# Side-chain replacements in an antibody Fv against a DUF5615 domain-containing protein

Target, a DUF5615 domain-containing protein from a Chloroflexota bacterium: MPLALLCDEHIDYDIIVGLVGQGIDAVSAQQIGLAATDDALILAEARRLGRVIYTGDDDYLLLNSSGILHPGIFYHHPLKYSIGQAIDAVATACQVLSAEEMANRVEFL

Starting Fv: VH: DVQLQESGPSLVKPSQTLSLTCSVTGDSIRNYYWSWIRKFPGNRLEYMGFVSQDGSAYYNPSLKSRISITRDTSKNQYYLDLNSVTTEDTATYYCANSKGYYWGQGTLVTVSA VL: DIVLTQSPATLSVTPGNSVSLSCRASQSIEGVLHWYQQKSHESPRLLIKYGKGLLSGIPSRFSGSGSGTDFTLSINSVETEDFGMYFCQQTYTQHHTFGGGTKLEIK

Here is the predicted structure of the unmutated complex.
Amino acid sequence: MPLALLCDEHIDYDIIVGLVGQGIDAVSAQQIGLAATDDALILAEARRLGRVIYTGDDDYLLLNSSGILHPGIFYHHPLKYSIGQAIDAVATACQVLSAEEMANRVEFL
Amino acid sequence: DVQLQESGPSLVKPSQTLSLTCSVTGDSIRNYYWSWIRKFPGNRLEYMGFVSQDGSAYYNPSLKSRISITRDTSKNQYYLDLNSVTTEDTATYYCANSKGYYWGQGTLVTVSA
Amino acid sequence: DIVLTQSPATLSVTPGNSVSLSCRASQSIEGVLHWYQQKSHESPRLLIKYGKGLLSGIPSRFSGSGSGTDFTLSINSVETEDFGMYFCQQTYTQHHTFGGGTKLEIK
């Protein structure tokens, strides 16, 4: 079963739409009614909903290395991909990786 | 090289509204969450609230009836309005991004008759 | 509100010695605690995020530990530029709160 995503507020909305169009269950924090100021609030909701966090924010790398547990993080630099390339990379990762493999792991895309 | 600068009055009379501006350079304020924090005499810090990327705001419950935090993306500025001030609102006011990486220099506001 | 209690309120130390500053949360905040330094007439400066994450450009003599409710900032071999106020902050909930601060002073 493909991984579901919680996209942080910096992810381009067109990427989220494209992921949904490819059958990936992807939402942003704002779409599910979060008014989060801090990455930790997003993390708590990701755990509650069992979603891998999709982000380009380096703070999630610090969060992971500090030992805070999470369902998994997909990270790439905001400038690495075009919108279409990001959709393809992220959707592939959602389809090939399992929730068990992603637990407490950063996947650099 | 994101930089923040507070501006506004240094003296406000009791019962008036304290209004401050934070001017941001080096990046668009649309890209971040933006906070106001104040430091009282005696070095106590108080988180006042934030405005998010979509313009929605969160307020410290102790201030909720009197505070407003807004933004103007065309001017790259965000604002604090604190109504009905008393001498207990005397503090140094800081603007900062909510993640804590960038802070203004702070502006002392004295509330006095 | 999540209350953060910092102790001691003041810590006197001779340069070269090591110190530990405590921050205790009134409920679990997991690891979502951040440490700031504020010197006289300066704005707060972020040192550590998420309890343990030392920021780039911060000297390696600073370190953080703890999770849940008990957090410690350690300064190994204090230098004269380290004197000032230290604050912890939690951002686990939307209502971010700060600790009362620890003043690190010479002697």

Binder residues carry the prefix H: (heavy) or L: (light), and target residues have none. Numbering is sequential along each chain. All structures and outcomes are computed, and none has been checked by experiment.

The site combines acidic residues with small nonpolar patches. In the starting model, H:Lys99 in CDR-H3 forms salt bridges with Asp39, Asp57 and Asp59. H:Tyr33 lies against Glu9, Ala36 and Thr37, while the H:Asn31 backbone hydrogen-bonds to His10. L:Tyr50 in CDR-L2 covers the helical residues Asp59, Leu62 and Leu63.

Each variant is built on the baseline, the best design so far, and compared with it.

## Variant 1

Once H:Asp54→Thr, H:Ser98→Asn, H:Tyr101→Ser and L:Thr91→Val are introduced, the predicted interaction weakens. H:Ser101 loses the tyrosine's hydrogen bond and packing with Asp59. L:Val91 in CDR-L3 lacks the hydroxyl that bonded to Asp38, and H:Tyr33 no longer packs against Glu9. New hydrogen bonds to Asp38 from H:Asn98 and L:His96 apparently do not compensate. The starting design remains the baseline.

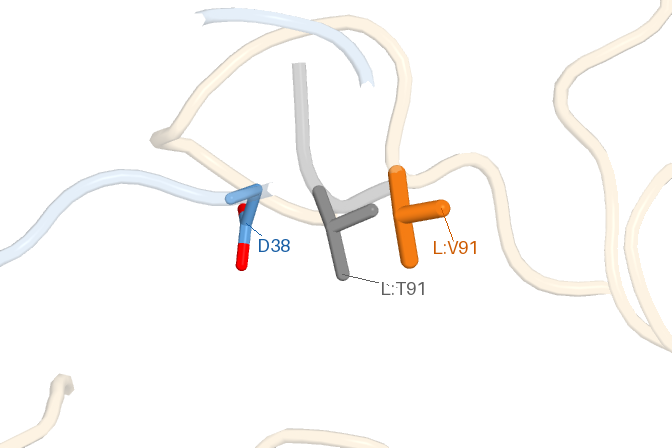
L:Thr91→Val beside Asp38, with the old side chain gray, the new one orange and the target residue blue. Only one of the repeated predictions is pictured each time, with dashes for its possible hydrogen bonds; a bond that most other predictions lack is treated as absent in the text.

## Variant 2

In the L:Val32→Asp variant, predicted recognition of the target is far poorer. The CDR-L1 valine rests on Ala40, whereas the aspartate variant cannot be placed reliably. A carboxylate probably fits badly against a methyl group so close to Asp38 and Asp39. Valine stays.

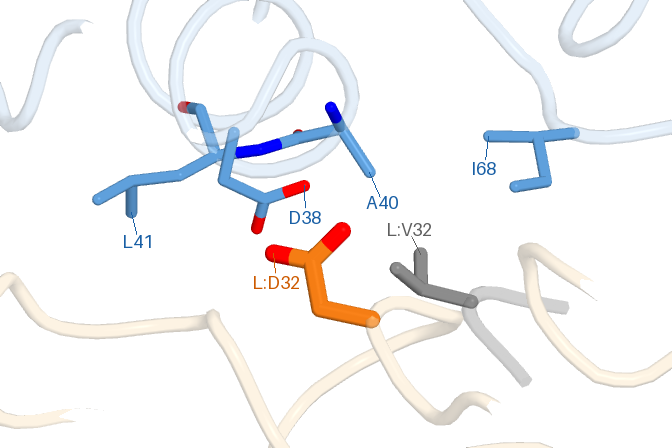
L:Val32→Asp with target Asp38, Ala40, Leu41 and Ile68.

## Variant 3

The binder bearing H:Gln53→Met is predicted to outperform the baseline. Glutamine at this CDR-H2 position packs against Glu9, and methionine extends that contact to His10. Its flexible, nonpolar side chain plausibly suits both the imidazole ring and the glutamate's methylene groups. Although L:Val32 loses its packing against Ala40, this variant becomes the baseline.

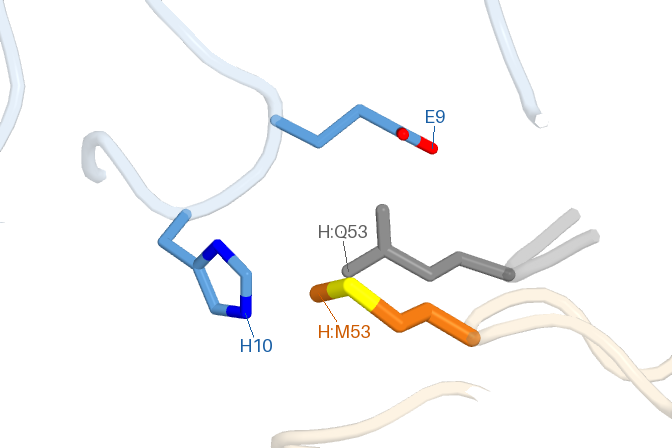
H:Gln53→Met beside target Glu9 and His10.

## Variant 4

Incorporating H:Phe50→Leu, L:Glu30→Asp, L:Gly53→Asp and L:Leu54→Arg is expected to reduce affinity sharply. In the baseline, H:Phe50 sits against Ala36, and the light-chain positions only graze Leu41, Leu62 or Ser66. No dependable complex emerges for the variant. Losing the aromatic ring or adding an acid near Leu62 could contribute, but neither is tested alone. None of the replacements is kept.

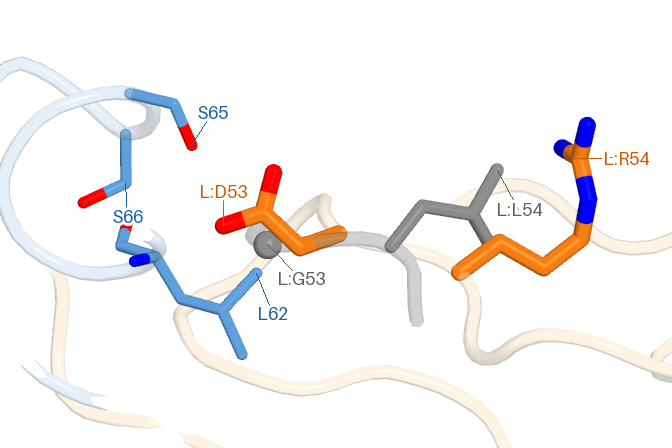
L:Gly53→Asp and L:Leu54→Arg with target Leu62, Ser65 and Ser66.

## Variant 5

Once H:Phe50→Trp, H:Tyr101→Asp, L:Tyr50→Leu and L:Gly53→Leu are introduced, the modelled interaction weakens greatly. In the current baseline, L:Tyr50 hydrogen-bonds to Asp38 and lies against Asp38, Ala40 and Leu63, while H:Tyr101 bonds to Asp59. The variant removes both phenol groups, and its placement is uncertain. Repulsion between H:Asp101 and Asp59 is a plausible further cost. The baseline stands.

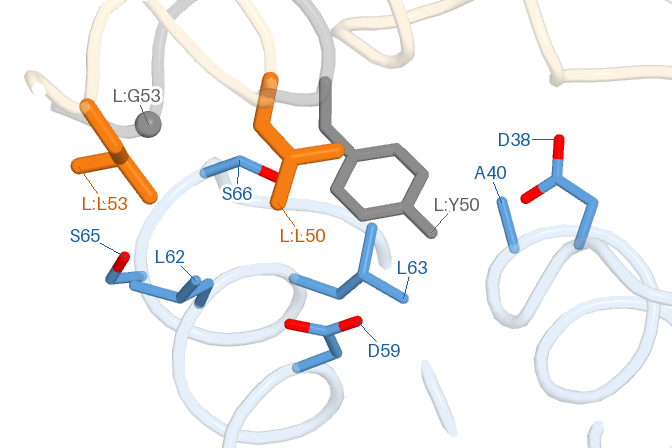
L:Tyr50→Leu and L:Gly53→Leu with target residues including Asp38, Ala40, Asp59, Leu62 and Leu63.

## Variant 6

In the variant with H:Asn31→Asp, H:Tyr101→Trp, L:Thr91→Asn and L:Tyr92→Phe, computed recognition is much poorer. The hydrogen bonds from H:Asn31 to His10, H:Tyr101 to Asp59 and L:Thr91 to Asp38 all disappear. L:Phe92 merely brushes Leu41, where tyrosine packed. L:Val32 regains Ala40, but these seemingly conservative replacements together appear to loosen the interface, and they are dropped.

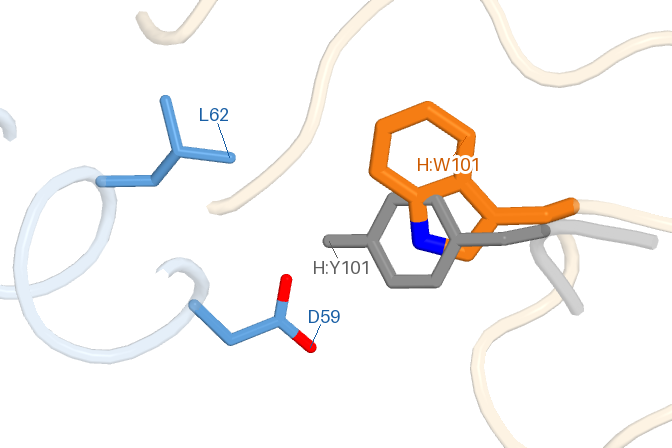
H:Tyr101→Trp beside target Asp59 and Leu62.

## Variant 7

The binder bearing L:Lys49→Asn is predicted to fall far below the baseline. Although it belongs to the framework, this lysine forms a salt bridge with Asp59 and lies along Leu62. With asparagine, no convincing binding mode is found. The short, neutral amide probably lacks both the charge and the reach needed here, so lysine stays.

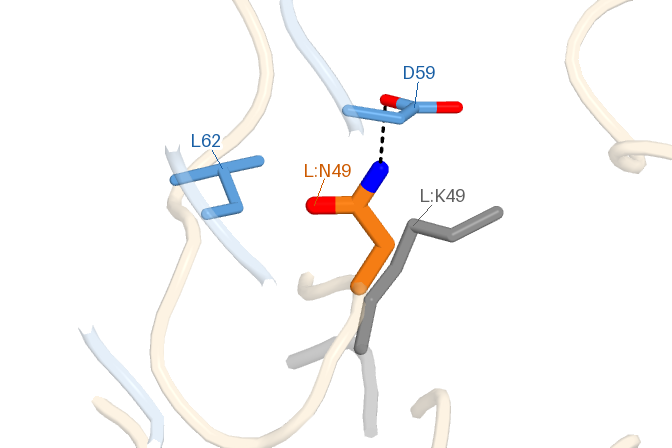
L:Lys49→Asn beside target Asp59 and Leu62.

## Variant 8

Incorporating L:Val32→Gly, L:Tyr50→Trp, L:Gly53→Gln and L:Tyr92→His is expected to lower affinity greatly. In the baseline, L:Val32 and L:Tyr50 both meet Asp38, and L:Tyr92 rests on Leu41. Glycine removes packing surface and tryptophan removes a bonding hydroxyl, but the new complex is too uncertain to show which replacement matters. The baseline is unchanged.

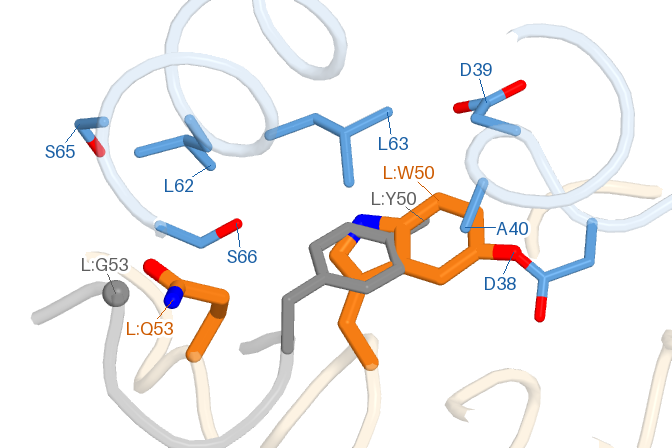
L:Tyr50→Trp and L:Gly53→Gln with target residues including Asp38, Ala40, Leu62, Leu63 and Ser66.

## Variant 9

Once L:Glu30→Tyr is introduced, the predicted interaction weakens severely. The CDR-L1 glutamate has only glancing contact with Leu41, yet the tyrosine variant has no well-defined position on the target. The contacts do not explain this result, and the variant is set aside.

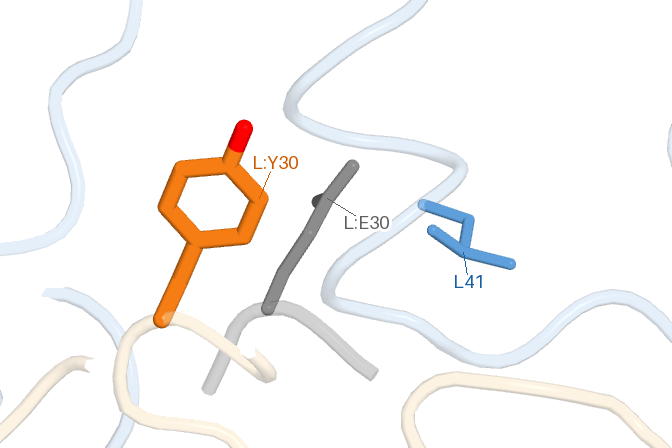
L:Glu30→Tyr beside target Leu41.

## Variant 10

In the variant with H:Tyr33→Arg, H:Ala57→Thr, L:Glu30→Tyr and L:His96→Arg, predicted recognition is better. In CDR-H1, H:Tyr33 had hydrogen-bonded to Glu9 and the Ala36 backbone. H:Arg33 instead forms salt bridges with Glu9 and Asp38 and bonds to the backbone of Ala35 and Thr37. L:Arg96 in CDR-L3 also pairs with Asp38, where histidine had no lasting contact. Long, cationic hydrogen-bond donors plausibly suit these acidic loops.

L:Tyr30 now lies on Gly67 and Ile68, and L:Tyr92 also meets Ile68, while H:Thr57 only skims Ala36. H:Ser52 and L:Gln94 gain hydrogen bonds to the target backbone. Packing is lost between H:Tyr101 and Asp59 and between L:Lys52 and Ser66.

Since L:Glu30→Tyr fares badly alone, its companions either change its effect or outweigh it. All four replacements enter the baseline.

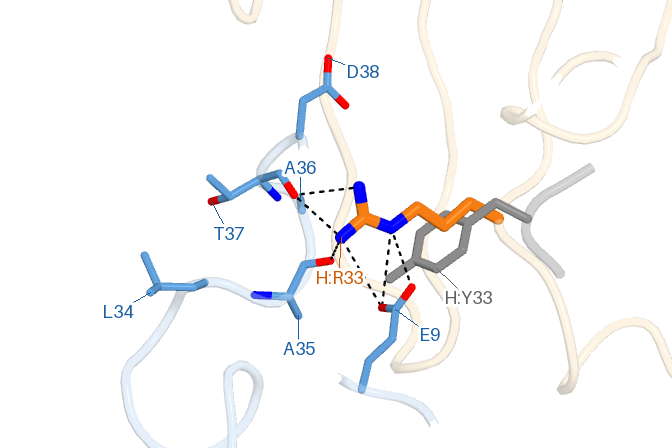
H:Tyr33→Arg with target Glu9 and the stretch from Leu34 to Asp38.

## Variant 11

The binder bearing H:Arg33→Tyr, H:Asp54→Glu, H:Lys99→Arg and L:Gly31→Ser is predicted to underperform the baseline by a wide margin. Restoring tyrosine removes the charge that paired with Glu9 and Asp38. H:Arg99 stays positive, but its broader tip may fit less well among Asp39, Asp57 and Asp59. With no trustworthy model of the complex, both explanations remain tentative. Nothing is carried forward.

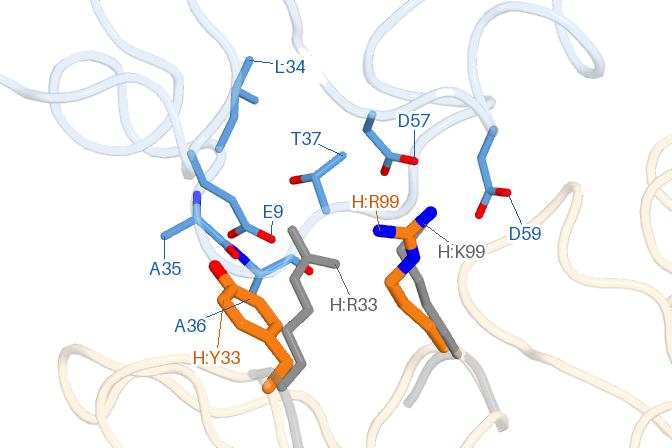
H:Arg33→Tyr and H:Lys99→Arg laid onto the baseline pose, with target Glu9, Leu34 to Thr37, Asp57 and Asp59.

## Variant 12

Incorporating H:Arg33→Tyr, H:Ser52→Asp, H:Asp54→Gly and L:Tyr50→Glu is expected to cut affinity steeply. Besides removing H:Arg33, this variant puts acids where H:Ser52 bonded to the Ala35 backbone and L:Tyr50 covered Asp59, Leu62 and Leu63. Its binding geometry is unresolved, but a more negative surface is probably a poor match for this site. The baseline holds.

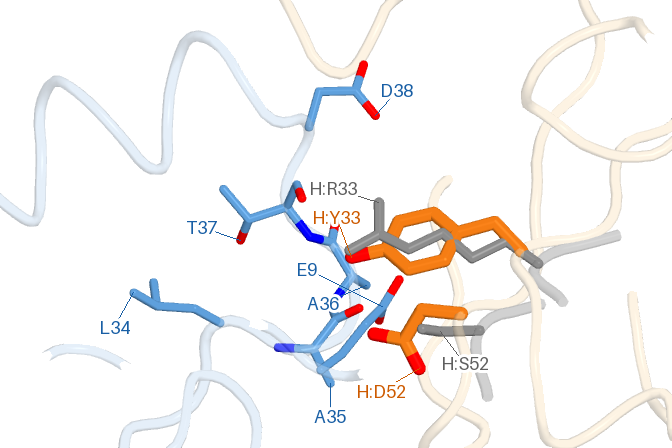
H:Arg33→Tyr and H:Ser52→Asp laid onto the baseline pose, with target Glu9 and Leu34 to Asp38.

## Variant 13

Once H:Tyr32→Arg, H:Asp54→Ser, L:Leu54→Arg and L:His95→Pro are introduced, the predicted interaction strengthens. H:Ser54 in CDR-H2 settles against Gln30, which aspartate scarcely reached. The other replaced positions make no consistent target contact before or after. L:Gln94 and L:Arg96 gain packing against Asp38, while H:Arg33 loses its Asp38 salt bridge and H:Ser52 loses its Ala35 hydrogen bond and Ala36 packing.

The added net positive charge may help, as may a change in loop shape from proline, but no single replacement can be credited. This variant becomes the baseline.

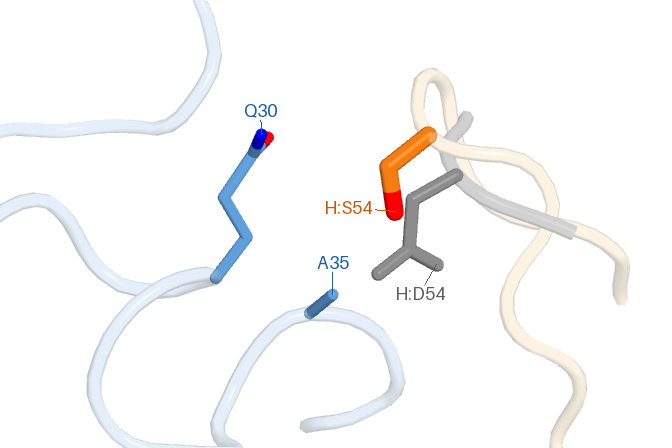
H:Asp54→Ser beside target Gln30 and Ala35.

## Variant 14

In the L:Gln94→Tyr variant, modelled recognition is poorer. Tyrosine retains the CDR-L3 glutamine's hydrogen bond to the Ala36 backbone and its packing with Asp38 and Leu41. It adds contact with Thr37 and hydrogen bonds to Asp38, and H:Lys99 recovers a salt bridge with Asp39. Against these gains, L:Arg96 stops packing against Asp38. The contacts do not readily explain the decline, and glutamine stays.

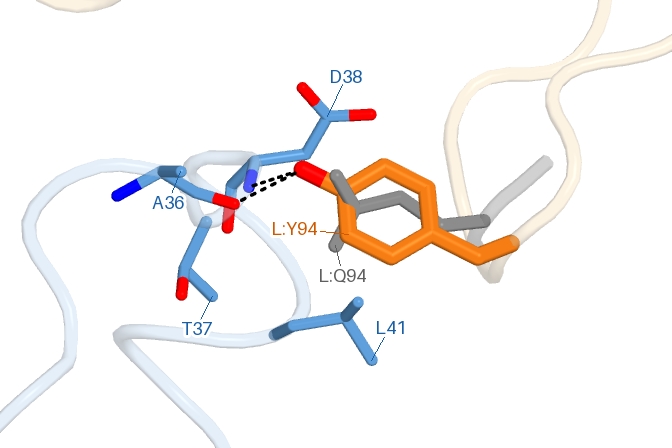
L:Gln94→Tyr with target Ala36, Thr37, Asp38 and Leu41.

## Variant 15

The binder bearing H:Arg33→Lys, H:Met53→Tyr, L:Gly51→Ala and L:Tyr92→Val is predicted to underperform the baseline. H:Lys33 keeps the charge but loses the Glu9 salt bridge and the bonds to the Ala35 and Thr37 backbone, suggesting that arginine's guanidinium geometry matters. H:Tyr53 still covers Glu9 and His10, whereas the smaller L:Val92 only grazes Ile68. H:Ser52 and H:Ser54 gain hydrogen bonds to Glu9, but H:Asn31 loses its bond to His10. These replacements are not kept.

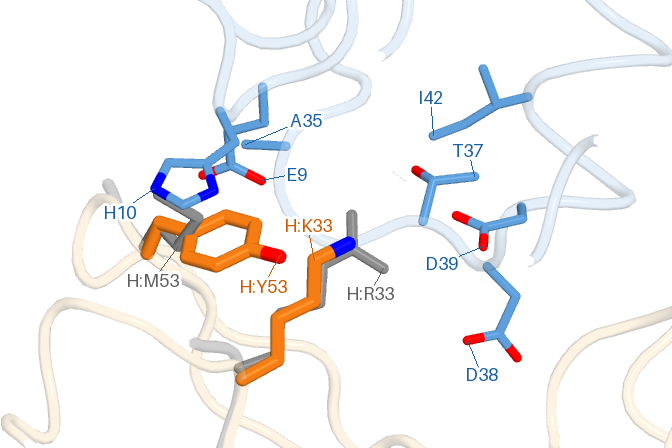
H:Arg33→Lys and H:Met53→Tyr with target residues including Glu9, His10, Ala35 and Thr37.

## The resulting design

Variant 13 is the best overall, with a confidently modelled interface and far better predicted binding than the start. Its heavy chain carries H:Tyr32→Arg, H:Tyr33→Arg, H:Gln53→Met, H:Asp54→Ser and H:Ala57→Thr. Its light chain carries L:Glu30→Tyr, L:Leu54→Arg, L:His95→Pro and L:His96→Arg.

Final Fv: VH: DVQLQESGPSLVKPSQTLSLTCSVTGDSIRNRRWSWIRKFPGNRLEYMGFVSMSGSTYYNPSLKSRISITRDTSKNQYYLDLNSVTTEDTATYYCANSKGYYWGQGTLVTVSA VL: DIVLTQSPATLSVTPGNSVSLSCRASQSIYGVLHWYQQKSHESPRLLIKYGKGRLSGIPSRFSGSGSGTDFTLSINSVETEDFGMYFCQQTYTQPRTFGGGTKLEIK

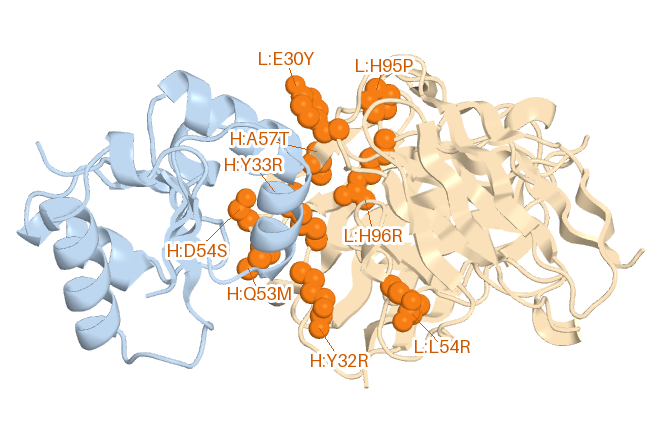
The whole final complex, with the target pale blue, the binder pale orange and side chains that differ from the start as orange spheres.

## What this target wants from a binder

The predictions favor long, positive side chains placed against the target's acids: H:Arg33 at Glu9, L:Arg96 at Asp38, H:Lys99 at Asp57 and Asp59, and L:Lys49 at Asp59. H:Arg33 also bonds to the target's loop backbone, a role that lysine does not reproduce in the combination tried.

Around these charges, the models favor nonpolar or aromatic packing. H:Met53, the only improvement isolated by a single replacement, covers Glu9 and His10. H:Phe50 meets Ala36, L:Tyr50 covers Leu62 and Leu63, and L:Tyr92 meets Ile68. L:Tyr30 joins it there, but appears acceptable only alongside other changes. Neutral polar residues complete the interface: H:Asn31 at His10, H:Ser52 at Ala35, H:Ser54 at Gln30 and L:Gln94 at Ala36 and Asp38.

The predictions argue against adding acids to the contact surface, especially in place of L:Val32, and against trading L:Lys49 for a short neutral residue. They also disfavor enlarging L:Gln94 to tyrosine, despite the extra contacts it makes.